Engineer: The target is a VOC domain-containing protein: MILGVDHVQITIPKGAEEEGKSFYCDILGLKEVEKPDSLKGRGGFWLEAGSLQVHVGTEEGFDRLSTKAHVAYQVEDISFWRDRLSENKIEIFDSVPIPGFERFEFRDPFGNRVEMIQEIK

The starting design is a 66-residue minibinder: SREELGRRLAEEVRPLLAQAEADGNVDLAYLLRNALKFAEQGILEQFFFAYRVYERTAKAQAEDRQ

The two are predicted to dock like this:
């Protein structure tokens, strides 16, 4: 039986780790977690997002505009995140509505598609 | 003025972007398009953030090819 999702992986360009952490930790508020010693030196960094991890790897030559693939983060207060992203000059795109939810999308500094979603009660 | 500095920065970025596009370098092209957009809008803080990412990515690419 599959029990759930342990982690997701996204990638950024090689050499962009410092700016990646600035975006994902400082702006989005995710917590960096330590990689195992055996994986330190491969580039990238790991994040905690609730009960899951987000693993940020590096790769060269990936056209992030050519895919629909993305991560959707559950948020407690989607209005706060709209304001925070706007304050950081990040363009927001509204998506096709899902009944019972509010959501929007944006691009991280490297072109990854990102979604934030909140269930409306 | 921020607008004048933004236009000068945009002029410096355009040939870099053209080269990245000619090379098919999707990593650098995306970063330089962001930098160009912010330069043209006079949003200098975001321009320098994007340009710094470009510089570090270009350096890392050059080192990996050795």

How does it sit?

Analyst: All the structures and binding effects here are computed predictions, not laboratory measurements. From the binder's second helix, Val26 and Asp27 meet the target loop around Gly61, and Tyr30 lies near target Phe110. The third helix runs from target Asn88 and Lys89 past Glu19 to Pro13, Lys14 and Glu60. Each step makes swaps in the best binder so far, the template.

Engineer: Take Val26 to Lys. The valine rests against target Gly61, Phe62 and Asp63. Does the swap compromise predicted binding?

Analyst: Yes, severely, in the prediction. No reliable bound arrangement emerges. Despite the nearby aspartate, this loop may suit a compact nonpolar side chain better than a long, charged one.

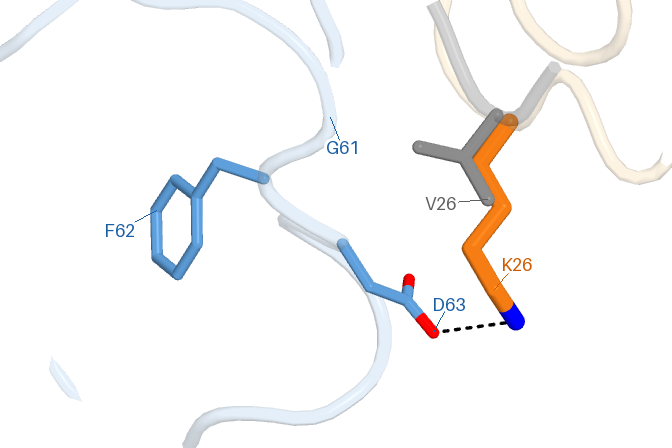
Val26 to Lys, with the old side chain gray, the new one orange, and target Gly61, Phe62 and Asp63 blue. Only one of the repeated predictions is pictured each time, with dashes for its possible hydrogen bonds; the text follows the consensus of the predictions, so the two can differ.

Engineer: Binder Arg56, in the third helix, forms salt bridges with target Glu18 and Glu19. Is modelled binding better with Arg56 to Tyr?

Analyst: No, it is predicted to be far worse, and the binder's placement becomes uncertain. A rigid, neutral ring probably fits poorly beside those acids.

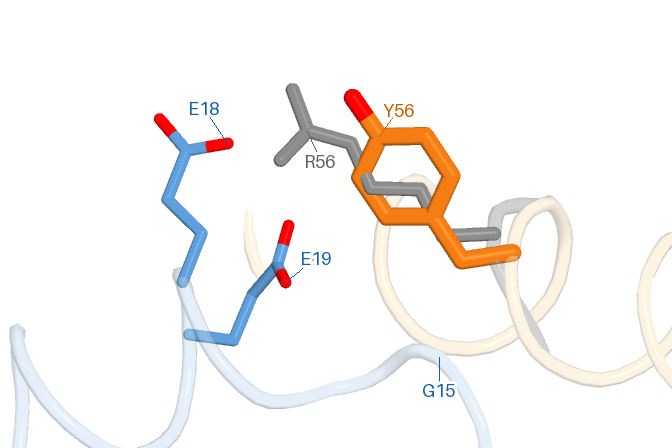
Arg56 to Tyr beside target Gly15, Glu18 and Glu19.

Engineer: I only have budget for improvements. Does Tyr30 to Asn with Arg56 to Lys qualify? The tyrosine lies against target Leu65, Phe110 and Gly111, and the arginine pairs with those glutamates.

Analyst: It doesn't; predicted binding drops sharply, with no dependable complex. Lysine keeps the charge, so I suspect the lost ring, but either swap could contribute.

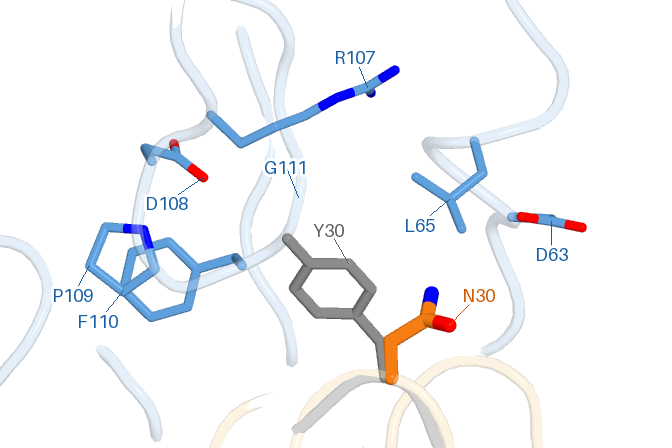
Tyr30 to Asn, overlaid on the earlier pose, near target Leu65, Phe110 and Gly111.

Engineer: Would you expect Gly6 to Ala with Arg56 to Ser to help? The glycine, in the first helix, has no steady target contact, and the arginine's partners are as before.

Analyst: Yes, it should help, and both swaps enter the template. Ser56 hydrogen-bonds to target Glu19. Binder Phe49 gains contact with target Ser22, while binder Gln61 leaves target Glu60. A small hydrogen-bond donor may fit comfortably here, and alanine may steady its helix, but their effects can't be separated.

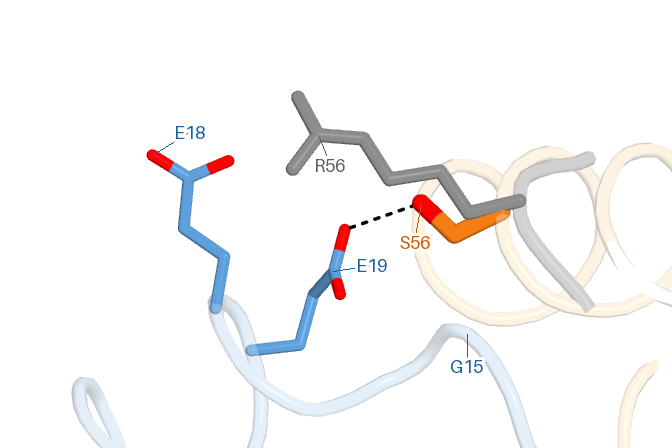
Arg56 to Ser beside target Gly15, Glu18 and Glu19.

Engineer: Further along the third helix, Ala60 touches target Lys14. Does Ala60 to Thr compromise computed binding relative to the template?

Analyst: No, it is predicted to match the template, which stays. Threonine touches target Gly15 as well as Lys14, so there seems to be room for it but little to gain.

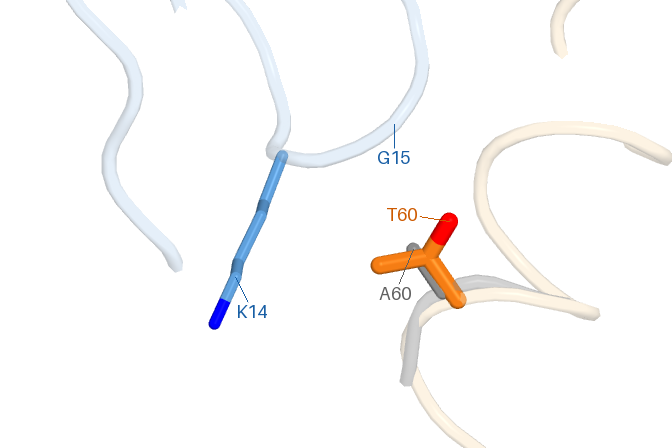
Ala60 to Thr beside target Lys14 and Gly15.

Engineer: Is the binder predicted to bind better with Tyr30 to Trp and Phe38 to Trp, both in the second helix? The tyrosine covers target Leu65, Phe110 and Gly111; the phenylalanine only grazes target Lys89.

Analyst: No, modelled binding is worse. Trp30 also reaches target Arg107 and Pro109, but binder Asp27 loses its contact with target Glu60 and its hydrogen bond to the Gly61 backbone. Binder Phe49 leaves target Ser22 too. The added bulk may nudge the binder out of position.

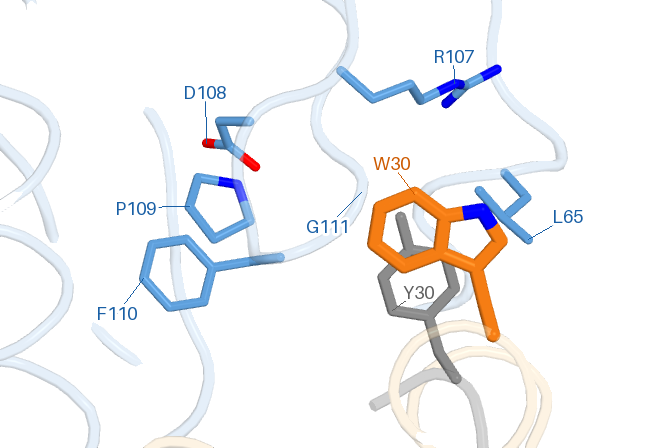
Tyr30 to Trp among target Leu65, Arg107, Pro109, Phe110 and Gly111.

Engineer: Phe49, in the third helix, sits against target Glu19, Ser22 and Pro109. Does Phe49 to Tyr qualify for my budget?

Analyst: It doesn't; computed binding goes down. Tyrosine hydrogen-bonds to the target's Glu19 backbone and keeps Pro109, but loses Ser22. The new bond may not repay the cost of taking a hydroxyl out of water.

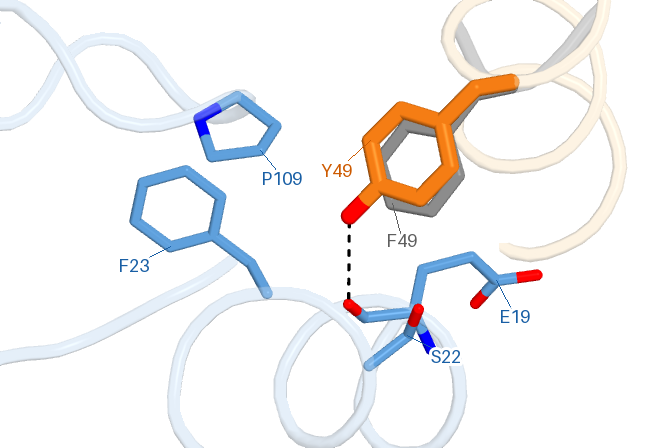
Phe49 to Tyr near target Glu19, Ser22, Phe23 and Pro109.

Engineer: Binder Lys37 forms a salt bridge with target Glu91. Binder Gln46 hydrogen-bonds to the target's Asn88 backbone and touches Lys89. Would you expect Lys37 to Ser with Gln46 to Gly to help?

Analyst: No, predicted engagement seems unaffected, so the template stays. Neither new residue holds a steady contact, which suggests those polar interactions add little, perhaps because water competes for them.

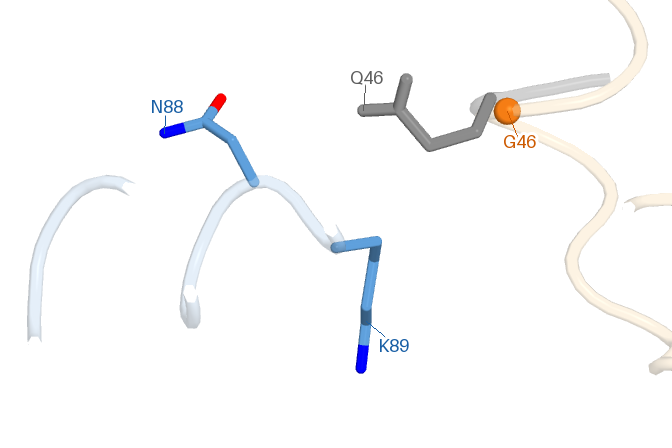
Gln46 to Gly beside target Asn88 and Lys89.

Engineer: In the second helix, Leu31 brushes target Pro13 and Pro109, and Phe38 brushes target Lys89. Does Leu31 to Asn with Phe38 to Asp compromise modelled binding?

Analyst: Yes, the predicted loss is large, with no convincing docked structure. Such faint contacts don't explain it. Replacing both hydrophobic side chains might unsettle the binder's own fold.

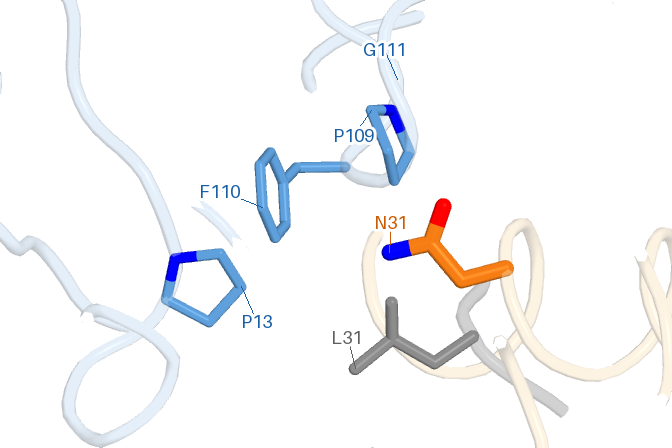
Leu31 to Asn, overlaid on the earlier pose, near target Pro13, Pro109 and Phe110.

Engineer: Is predicted binding better with Tyr30 to Asp and Arg52 to His? The tyrosine occupies the target's Leu65 and Phe110 patch, and the arginine, in the third helix, leans on target Glu19.

Analyst: No, it is computed to be far worse, and the binder can't be placed reliably. A carboxylate on that nonpolar patch is probably costly, though the histidine may share the blame.

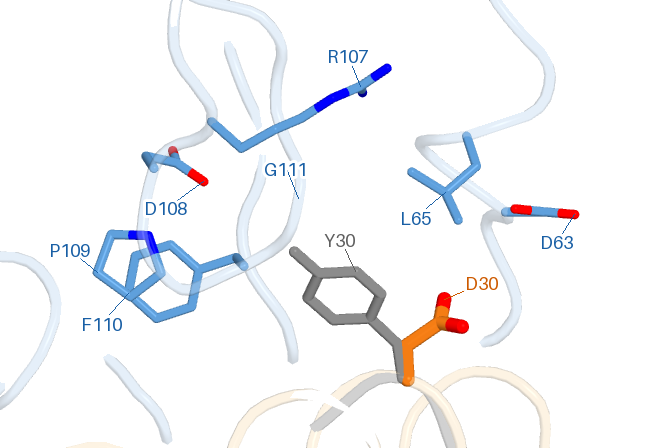
Tyr30 to Asp, overlaid on the earlier pose, near target Leu65, Asp108 and Phe110.

Engineer: Thr57, in the third helix, rests on target Pro13. Does Thr57 to Asn earn a place in the budget?

Analyst: It doesn't; expected binding falls steeply, leaving no trustworthy pose. Proline's ring is nonpolar, and asparagine likely covers it poorly without threonine's methyl group.

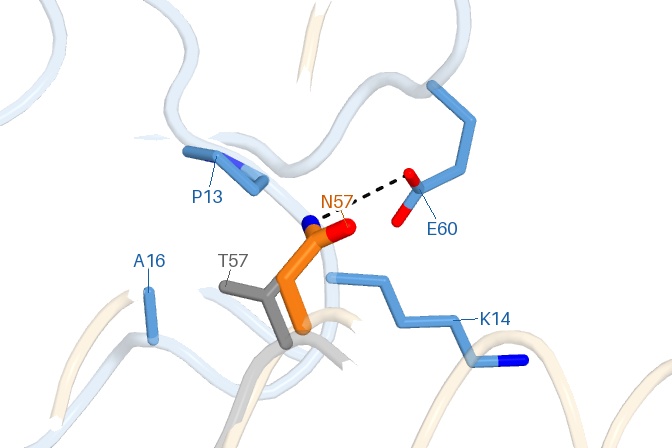
Thr57 to Asn near target Pro13, Lys14, Ala16 and Glu60.

Engineer: Would you expect Leu28 to Lys with Thr57 to Ile to help? The leucine, in the second helix, has no steady target contact; the threonine sits on that same proline.

Analyst: Yes, it should help, and this becomes the template. Ile57 keeps the contact with target Pro13, binder Asp27 gains one there, and Lys28 has no steady partner. Isoleucine is branched like threonine but fully nonpolar, which plausibly suits proline, although the lysine may also contribute.

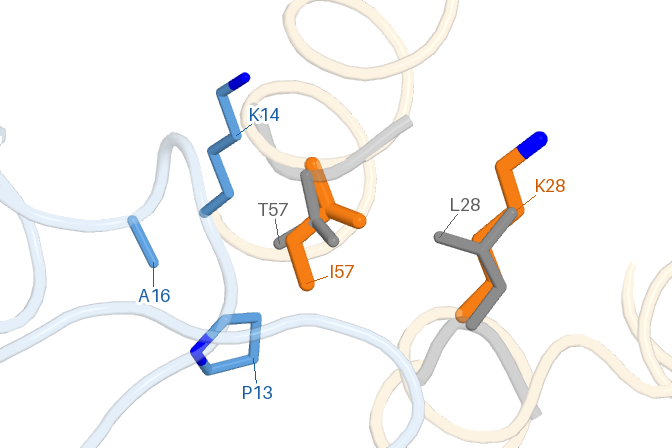
Thr57 to Ile and Leu28 to Lys, with target Pro13, Lys14 and Ala16.

Engineer: Ile43, in a binder loop, lies against target Lys89. Is Ile43 to Asp expected to compromise binding?

Analyst: Yes, the prediction is weaker binding. Aspartate hardly reaches the lysine, and binder Arg52 loses contact with target Glu19. Covering lysine's hydrocarbon stem seems more useful here than offering an opposite charge.

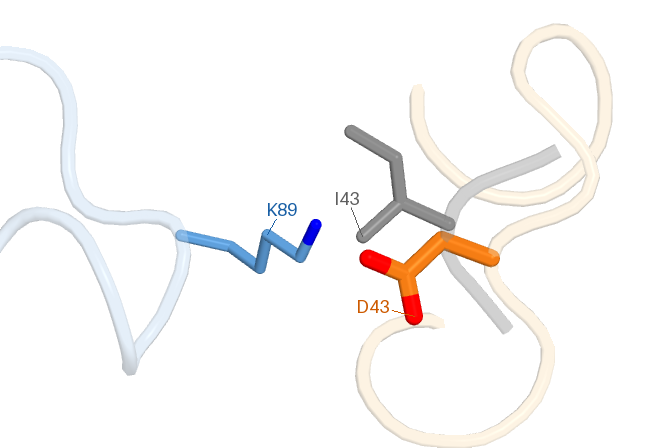
Ile43 to Asp beside target Lys89.

Engineer: Is the binder expected to bind better with Leu31 to Glu and Val53 to Lys? The leucine skims target Pro109, while the valine, in the third helix, nestles against target Glu19 and Phe110.

Analyst: No, far worse in the prediction, with no credible bound structure. Lysine may be too long and polar for the valine's place, though the glutamate's effect is mixed in.

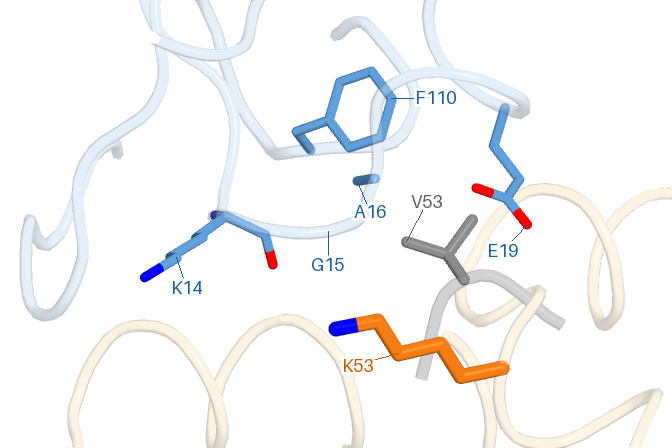
Val53 to Lys, overlaid on the earlier pose, near target Ala16, Glu19 and Phe110.

Engineer: Does Arg52 to Leu with Val53 to Asp qualify as an improvement? Both old residues touch target Glu19, and the valine also meets target Phe110.

Analyst: It doesn't; modelled binding falls a long way, and the docking is uncertain. Aspartate would sit between an acid and an aromatic ring, probably a poor fit, and removing the arginine's charge may compound that.

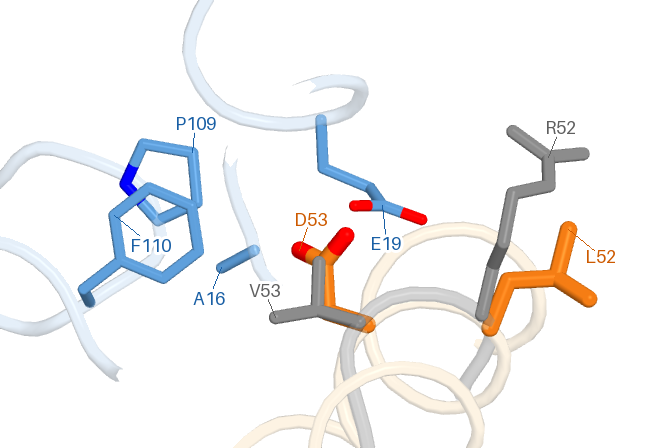
Val53 to Asp and Arg52 to Leu near target Ala16, Glu19, Pro109 and Phe110.

Engineer: In this template, Ala60 only grazes target Lys14 and Gly15. Would you expect Ala60 to Leu to help?

Analyst: No, it should greatly hinder engagement. Leucine settles against target Lys14, but binder Asp64 loses its salt bridge to that lysine, and binder Arg52 leaves target Glu19. Since threonine is tolerated in an earlier template, leucine may simply exceed the available room.

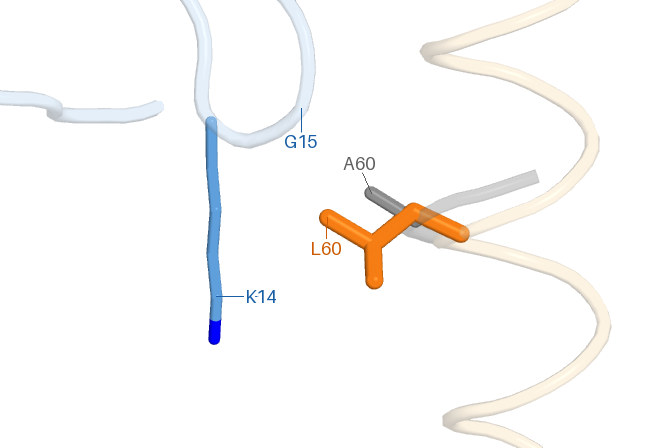
Ala60 to Leu beside target Lys14 and Gly15.

Engineer: Does Tyr30 to Val alone compromise computed binding? The ring still lies on target Leu65, Phe110 and Gly111.

Analyst: Yes, predicted binding weakens. Valine only brushes target Asp63 and Phe110. Binder Val26 gains contact with target Asp63, and binder Lys37 a salt bridge to target Glu91, but these apparently can't replace the ring's broad coverage.

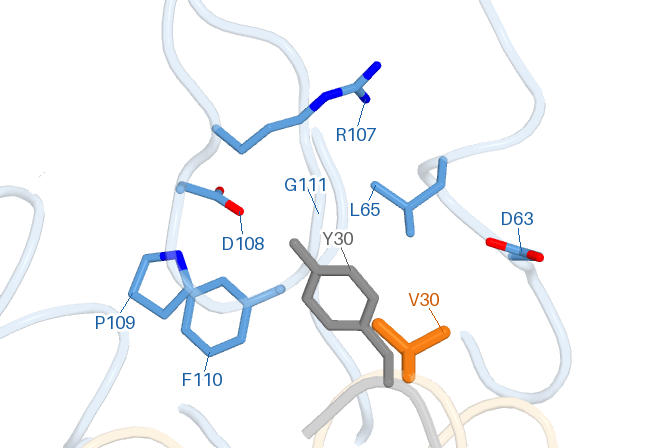
Tyr30 to Val near target Asp63, Leu65, Phe110 and Gly111.

Engineer: Is modelled binding better with Phe38 to Glu and Ile57 to Leu? The phenylalanine scarcely meets target Lys89, and the isoleucine sits on target Pro13.

Analyst: No, it is predicted to be far worse, with no reliable placement. Leucine's different branching may fit the proline poorly, or a charge replacing Phe38 may disturb the binder's fold. This pair can't tell us which.

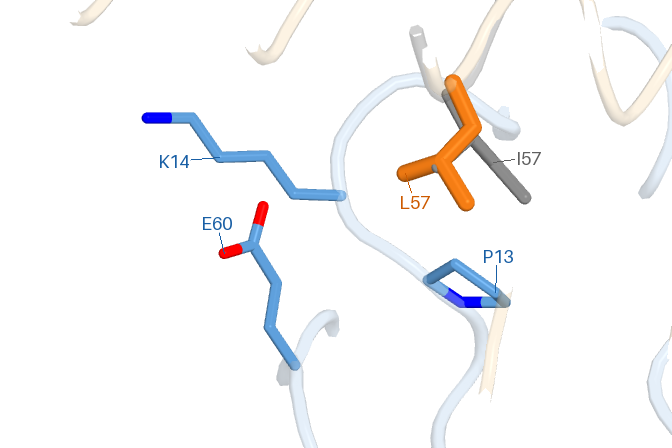
Ile57 to Leu near target Pro13, Lys14 and Glu60.

Engineer: Binder Leu31 makes only glancing contact with target Pro109. Does Leu31 to Pro qualify for the budget?

Analyst: It qualifies; predicted binding goes up, and the swap joins the template. Pro31 has no steady target contact. Elsewhere, binder Val26 gains target Asp63, binder Tyr30 gains target Pro109, and binder Arg52 forms a salt bridge with target Glu18. Proline usually disrupts helices, but this early in the second helix it may adjust the backbone and seat its neighbours better.

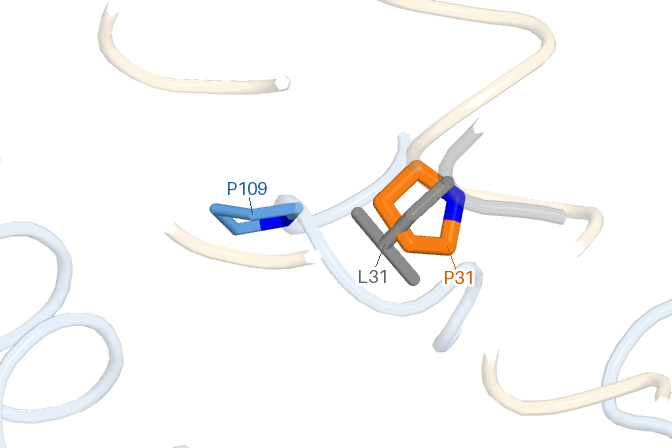
Leu31 to Pro near target Pro109.

Engineer: Which design is best overall?

Analyst: That template, which is predicted to bind far better than the start: SREELARRLAEEVRPLLAQAEADGNVDKAYPLRNALKFAEQGILEQFFFAYRVYESIAKAQAEDRQ

It carries Gly6 to Ala, Leu28 to Lys, Leu31 to Pro, Arg56 to Ser and Thr57 to Ile.

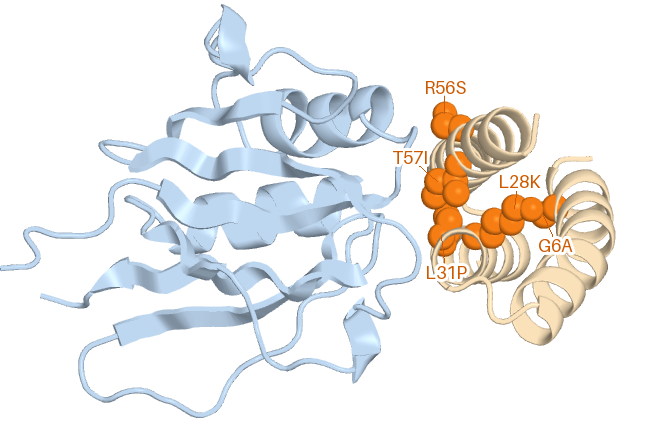
The final complex, with the target pale blue, the binder pale orange and side chains that differ from the start as orange spheres.

Engineer: What does this target want from a binder?

Analyst: The predictions favor closely fitted, mostly nonpolar contacts. That means aromatic rings at binder Tyr30, over target Leu65 and Pro109 through Gly111, and at binder Phe49, against target Glu19, Ser22 and Pro109. It also means branched hydrophobic side chains: binder Val26 on the target's Gly61 loop, Ile43 on target Lys89, Val53 on target Phe110 and Ile57 on target Pro13. The case for Val53 and Ile57 rests on paired swaps.

Around these, the favored design has polar partners: binder Asp27 for the target's Gly61 backbone, Arg52 for target Glu18 and Glu19, Ser56 for target Glu19, and Asp64 for target Lys14. Binder Pro31 appears to help indirectly, while binder Lys37 and Gln46 seem dispensable.

The predictions disfavor charged or more polar replacements at the nonpolar contacts, a small residue at binder position 30, tyrosine at 56 and leucine's bulk at 60. A nearby opposite charge or an extra contact doesn't ensure better predicted binding, especially when the swap costs contacts elsewhere.